A nanobody against an archaeal TATA-box-binding protein

The surface covered by the nanobody was a patch of β-sheet and a neighbouring loop on an archaeal TATA-box-binding protein. The strands displayed hydrophobic side chains among lysines and small polar residues, and the loop carried glutamates, a glutamine, a phenylalanine and a proline. All structures and binding outcomes described here were computed, not measured.

Target sequence: MKRINFRIENIVASANLGMELDLYTLGKKLANVEYEPEQFPGAILKLRNPRASLLLFKNGKIICTGCRTEKEVRKAINQAVAILRKAQKK

Starting nanobody sequence: EVQLVESGGGLVQPGGSLRLSCAASGYTFSSYTTGWYRQAPGKGREFVAAIITDDFTVYADSVKGRFTISRDNSKNTVYLQMNSLRAEDTAVYYCAANRLPSLRPDYWGQGTQVTVSS

Residues are numbered sequentially along each chain, not by an antibody scheme. In the starting model, the binder's Thr33 in CDR1 lay against the target's Phe40. From the framework, Phe47 met the target's Phe40 and Pro41, and Tyr37 hydrogen-bonded to the backbone of its Gln39. CDR2 covered the area around the target's Phe57, while CDR3 stretched from its Ser53 to its acidic loop. This design was the initial reference, and each mutant was built on and compared with the reference then in force.

The F56N change in CDR2 seemed to do little to predicted binding, and the reference stood. Phenylalanine had rested against the target's Phe57 and Lys61, whereas asparagine hydrogen-bonded to Lys61 and touched Ile63. The new interactions may have offset the loss of the ring and of the binder's Thr33 contact with Phe40.

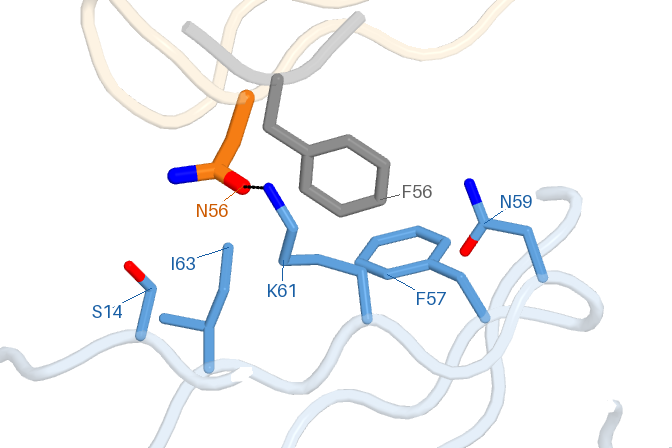
F56N beside the target's Phe57, Lys61 and Ile63, with the old side chain gray, the new one orange and target residues blue. In every panel, a dashed line is a polar contact in that particular model; the description keeps to bonds found in a majority of the models.

Predicted affinity after V58Q, also in CDR2, was reduced, and the substitution was dropped. Valine had touched the target's Pro41 and Phe57, but glutamine retained only Phe57. A long polar side chain was probably a poor match for these nonpolar rings.

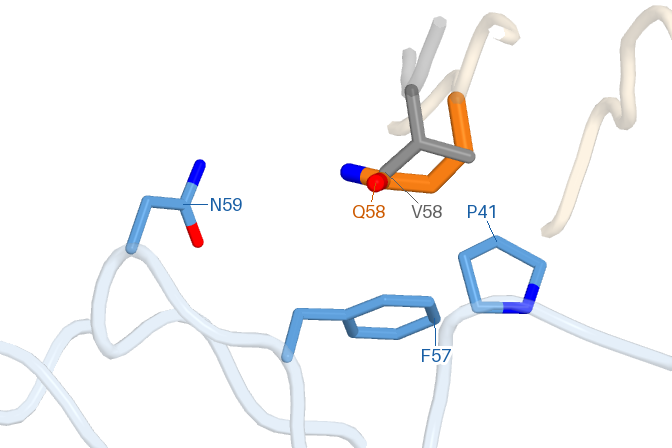
V58Q with the target's Pro41, Phe57 and Asn59.

When the binder carried F56L, its predicted affinity rose, and this mutant became the reference. Leucine kept phenylalanine's contacts with the target's Phe57 and Lys61 and added Ile63. The backbone of the binder's Asp55 also gained a hydrogen bond to Lys61, although its Ile52 lost touch with Phe40. A branched aliphatic group apparently fitted here better than a flat ring.

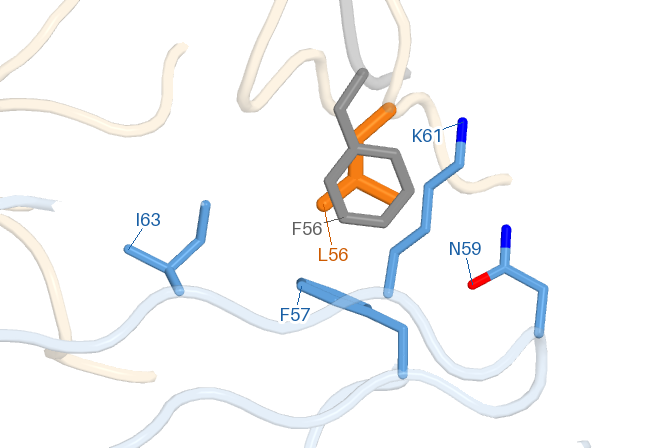
F56L among the target's Phe57, Lys61 and Ile63.

Together, A50G in CDR2 and R104L in CDR3 seemed to hurt predicted binding badly and were not kept. Alanine had only grazed the target's Phe40, and glycine made no lasting contact. Arginine had formed a salt bridge with the target's Glu36 and a hydrogen bond with Gln39, while leucine merely brushed Gln39. The lost charge pair was the likelier cause, but neither substitution was tested alone.

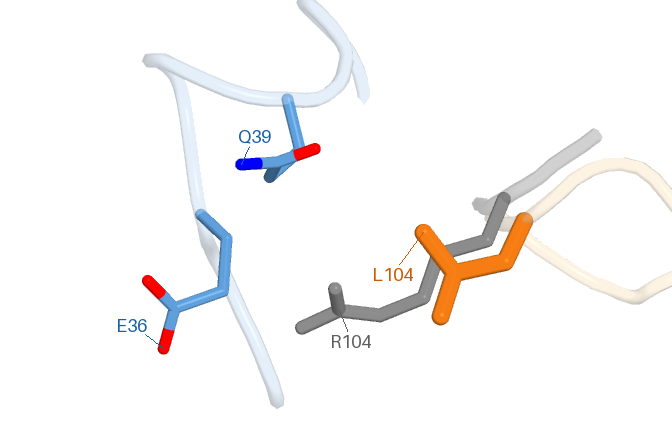
R104L near the target's Glu36 and Gln39.

After L56D, modelled affinity was lower, so leucine stayed. Aspartate formed a salt bridge with the target's Lys61 and a hydrogen bond with Ser14, and still touched Ile63, but it gave up Phe57. The binder's Thr33 also left Phe40. The polar bonds presumably did not repay the lost hydrophobic contact and the cost of stripping water from a carboxylate.

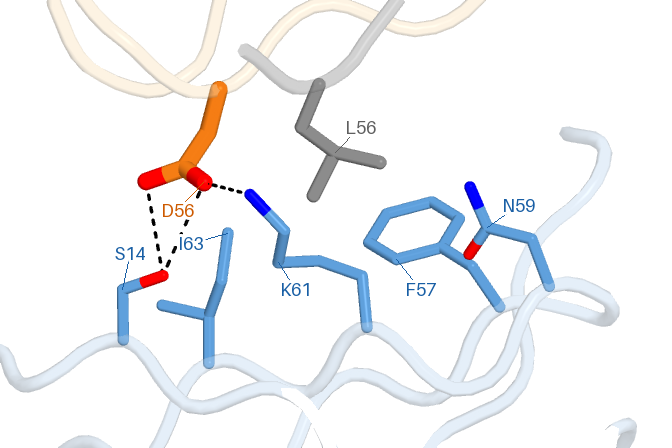
L56D with the target's Ser14, Phe57, Lys61 and Ile63.

With I52L in CDR2, predicted affinity fell steeply, and the mutant was discarded. Isoleucine had touched the target's Phe57 and Ile63, but leucine held only Ile63, and the binder shifted on the target. Its Thr33 parted from Phe40, its Leu56 from Phe57 and its Asp55 backbone from Lys61. Because the two residues are isomers, the position of the branch appeared to matter more than hydrophobicity alone.

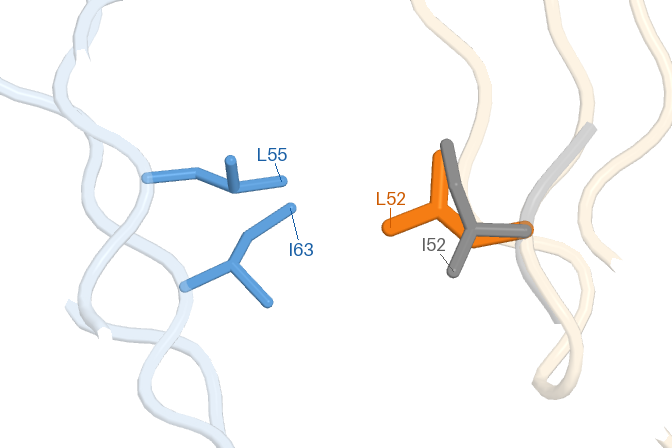
I52L near the target's Leu55 and Ile63, with the old binder laid onto the new pose.

The paired CDR3 changes P101E and L103I seemed to help predicted binding, and both joined Leu56 in a new reference. Proline had rested on the target's Ser53, whereas glutamate only skimmed Ile44, Lys46, Ser53 and Thr65. At position 103, isoleucine kept leucine's contacts with the target's Glu34, Phe40 and Ile44 and exchanged Gly42 and Ala43 for Tyr35 and Glu36. Elsewhere, the binder's Ile52 reached the target's Leu55, its Leu100 reached Val12, and its Arg104 gained a salt bridge with Glu34. CDR3 may have settled more favorably as a whole, and neither substitution could be credited separately.

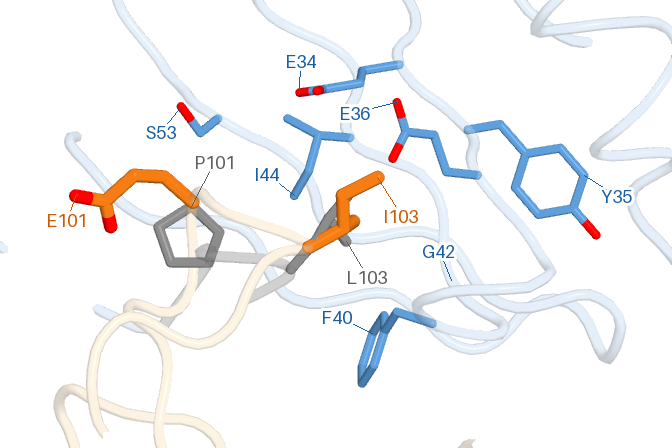
P101E and L103I with the target's Glu34, Tyr35, Glu36, Phe40, Ile44 and Ser53.

Affinity after T33V in CDR1 and D55R in CDR2 was computed to be weaker, and neither was retained. Valine met the target's Phe40 as threonine had, and arginine, like aspartate, lay only marginally against Lys61. Placing a positive charge near that lysine may have been unfavorable, but the contacts alone did not explain the result.

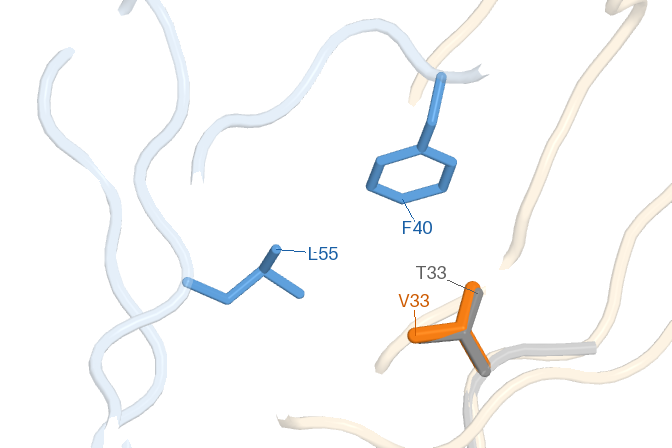
T33V beside the target's Phe40 and Leu55.

For a binder carrying L56F and I103G, predicted affinity dropped sharply, and the reference was unchanged. The restored phenylalanine again missed the target's Ile63. Glycine gave up isoleucine's broad contact with the loop, only grazing the target's Gln39, Phe40 and Ile44, and the binder's Arg104 lost its bridge to Glu34. Phenylalanine had already fared worse than leucine, and removing the side chain at position 103 probably added to the cost.

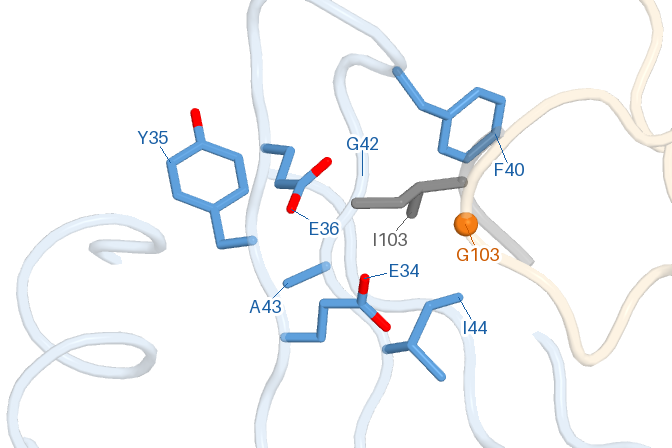
I103G against the target's Glu34, Tyr35, Glu36, Phe40 and Ile44.

Combining V58T with R104E seemed to hurt modelled binding, and the pair was set aside. Threonine preserved valine's contacts with the target's Pro41 and Phe57 and added Phe40. Glutamate lost arginine's salt bridges with the target's Glu34 and Glu36 and brought a like charge to that acidic loop, which made it the more plausible cause.

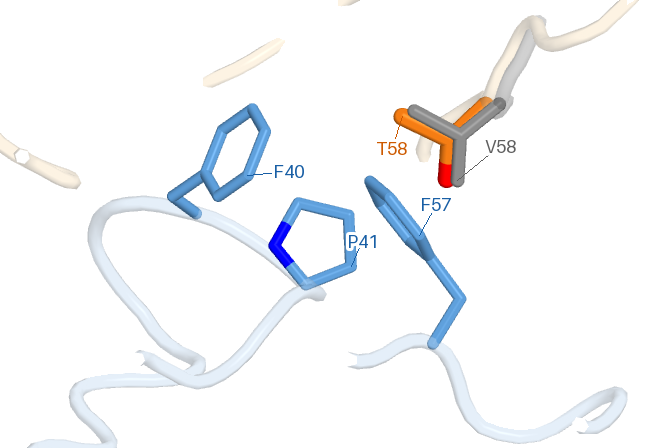
V58T with the target's Phe40, Pro41 and Phe57.

Predicted affinity after T33N and I103Y was greatly reduced, so both were rejected. Asparagine had only a slight hold on the target's Phe40, where threonine had sat closely. Tyrosine touched the target's Glu34, Glu36 and Phe40 but lost isoleucine's contacts with Tyr35 and Ile44, and the bridge from the binder's Arg104 to Glu34 disappeared. The ring may have been too bulky for the site, though its effect was not isolated.

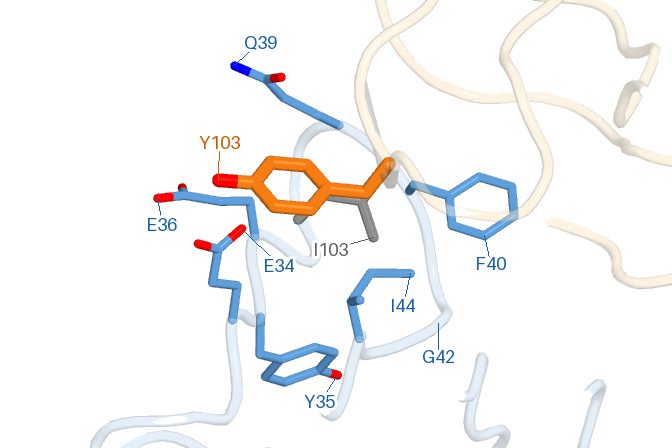
I103Y with the target's Glu34, Tyr35, Glu36, Phe40 and Ile44.

When the binder carried L56D with L100P in CDR3, its expected affinity fell a long way, and the reference held. Aspartate again paired with the target's Lys61 and abandoned Phe57. Proline touched the target's Thr65 in place of leucine's partner, Val12. The decline exceeded that for L56D alone on the earlier reference, suggesting a further penalty from proline, perhaps through its constraint on the backbone.

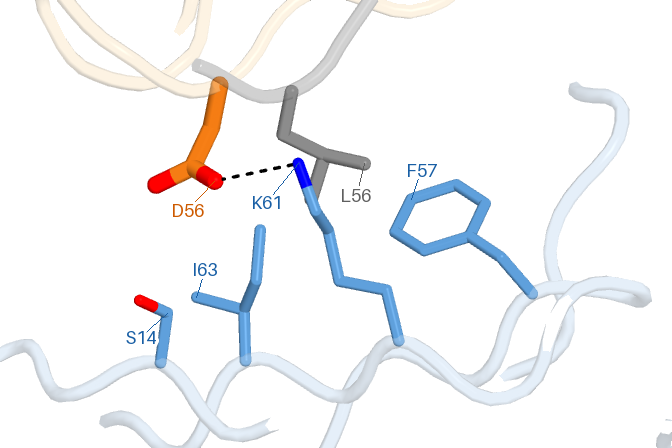
L56D among the target's Ser14, Phe57, Lys61 and Ile63.

The L56H and L100M changes seemed to weaken predicted binding and were not carried forward. Histidine, like phenylalanine, met the target's Phe57 and Lys61 but missed Ile63. Methionine brushed Val12 and nearby strand residues of the target without matching leucine's firm contact, and the binder's Ile52 lost Leu55. Looser packing at either position could have accounted for the decline.

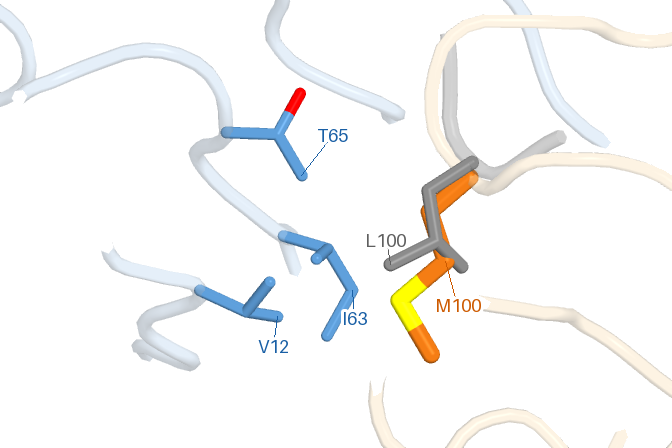
L100M near the target's Val12, Ile63 and Thr65.

After E101M and I103K, computed affinity was much lower, and the mutant was discarded. Methionine lay across the target's Ile44, Ser53, Leu54, Leu55, Ile63 and Thr65, far more closely than glutamate had. Lysine formed salt bridges with the target's Glu34 and Glu36 but lost isoleucine's contacts with Tyr35, Phe40 and Ile44. Meanwhile, the binder's Arg104 lost Glu34 and its Phe47 lost Phe40. Lysine may have competed with arginine for the same carboxylate while leaving hydrophobic surface uncovered.

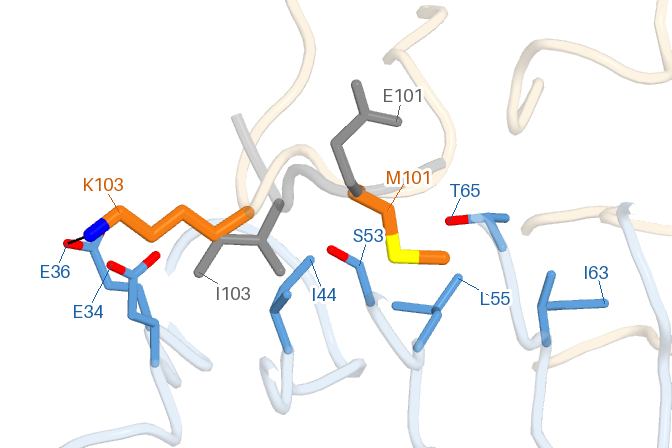
E101M and I103K with the target's Glu34, Glu36, Ile44, Ser53, Leu55, Ile63 and Thr65.

With L100P and E101Y, predicted affinity fell markedly, and neither was adopted. Proline again traded the target's Val12 for Thr65, and the binder's Ile103 lost Tyr35. Tyrosine, despite its size, touched the sheet as lightly as glutamate had. Both mutants containing Pro100 thus fared badly, which cast suspicion on proline without isolating it.

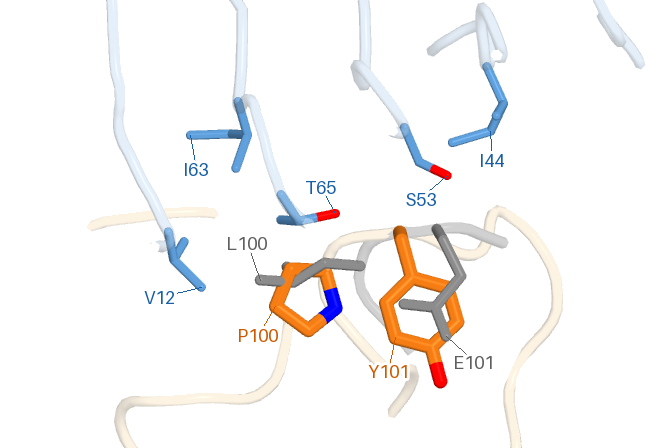
L100P and E101Y over the target's Val12, Ile44, Ser53, Ile63 and Thr65.

The T33I change seemed to make little difference to predicted binding, so threonine remained. Isoleucine kept the contact with the target's Phe40 and also reached Leu55. The position evidently accepted a larger β-branched residue, but the added contact brought no clear benefit.

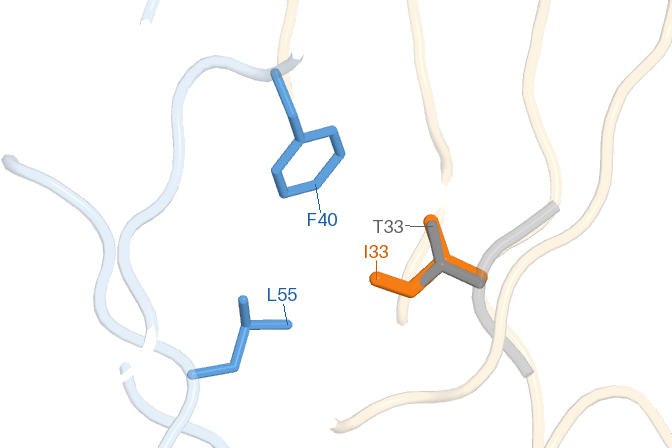
T33I beside the target's Phe40 and Leu55.

Modelled affinity after V58P and the CDR3 substitution P105A was reduced, and the reference stood. Proline at position 58 met the target's Pro41 and Phe57 as valine had, alanine lost a slight contact with Gln39, and the binder's Ile52 left Leu55. These small differences explained little, although moving prolines could have altered the backbone's preferred shape.

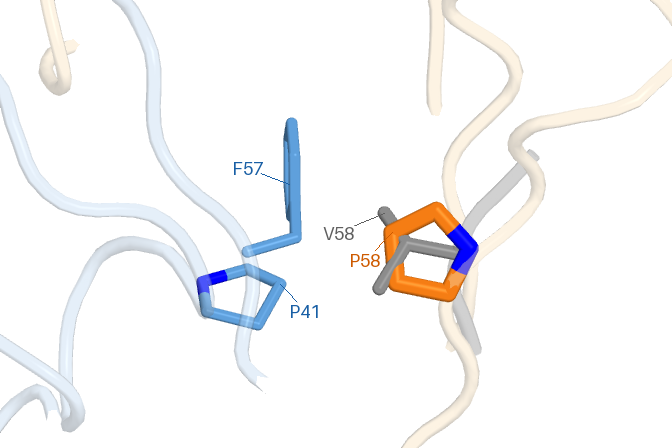
V58P with the target's Pro41 and Phe57.

When the binder carried T33N and V58I, its predicted affinity declined, and the pair was dropped. Asparagine still touched the target's Phe40, and isoleucine retained Pro41 and Phe57. However, the binder's Ile52 lost the target's Leu55, and its Leu56 lost Ile63. Either substitution may have nudged CDR2 out of place.

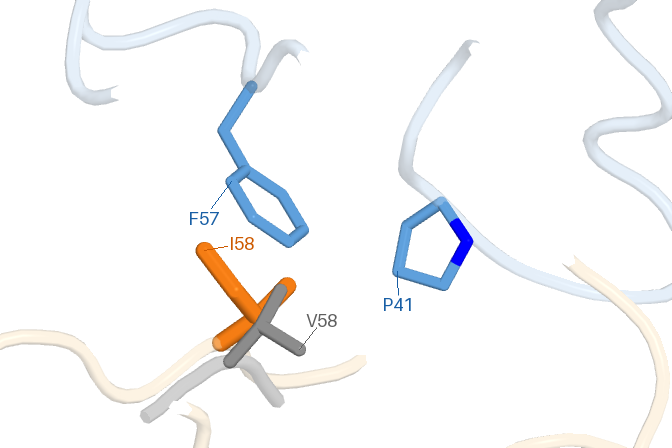
V58I with the target's Pro41 and Phe57.

The best design overall carried F56L, P101E and L103I. It was predicted to bind far better than the starting nanobody, with moderate confidence in the modelled interface.

Final nanobody sequence: EVQLVESGGGLVQPGGSLRLSCAASGYTFSSYTTGWYRQAPGKGREFVAAIITDDLTVYADSVKGRFTISRDNSKNTVYLQMNSLRAEDTAVYYCAANRLESIRPDYWGQGTQVTVSS

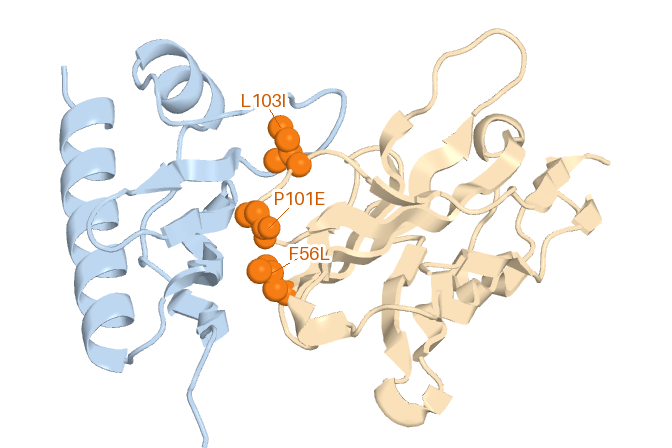
The whole final complex, with the target pale blue, the binder pale orange and side chains that differ from the start as orange spheres.

On the target's sheet, the predictions favored branched aliphatic side chains of particular shape: Ile52 against the target's Leu55, Phe57 and Ile63, Leu56 against its Phe57, Lys61 and Ile63, and Leu100 against its Val12. On the loop, they favored Val58 beside the target's Pro41, Ile103 spanning its Phe40, Ile44 and the stretch from Glu34 to Glu36, and a positive Arg104 facing those glutamates. Position 33 accepted threonine or isoleucine, and the binder's Glu101 made little direct contact. Its framework residues Tyr37 and Phe47 also held the loop but were never varied.

The predictions argued against leucine at binder position 52, glutamine at 58, and a ring or an acid in place of Leu56. Less certainly, because the evidence came from paired substitutions, they disfavored proline at 100, glycine, tyrosine or lysine at 103, and loss of the positive charge at 104. Mutants that gained a salt bridge by giving up hydrophobic contact were consistently predicted to bind less well.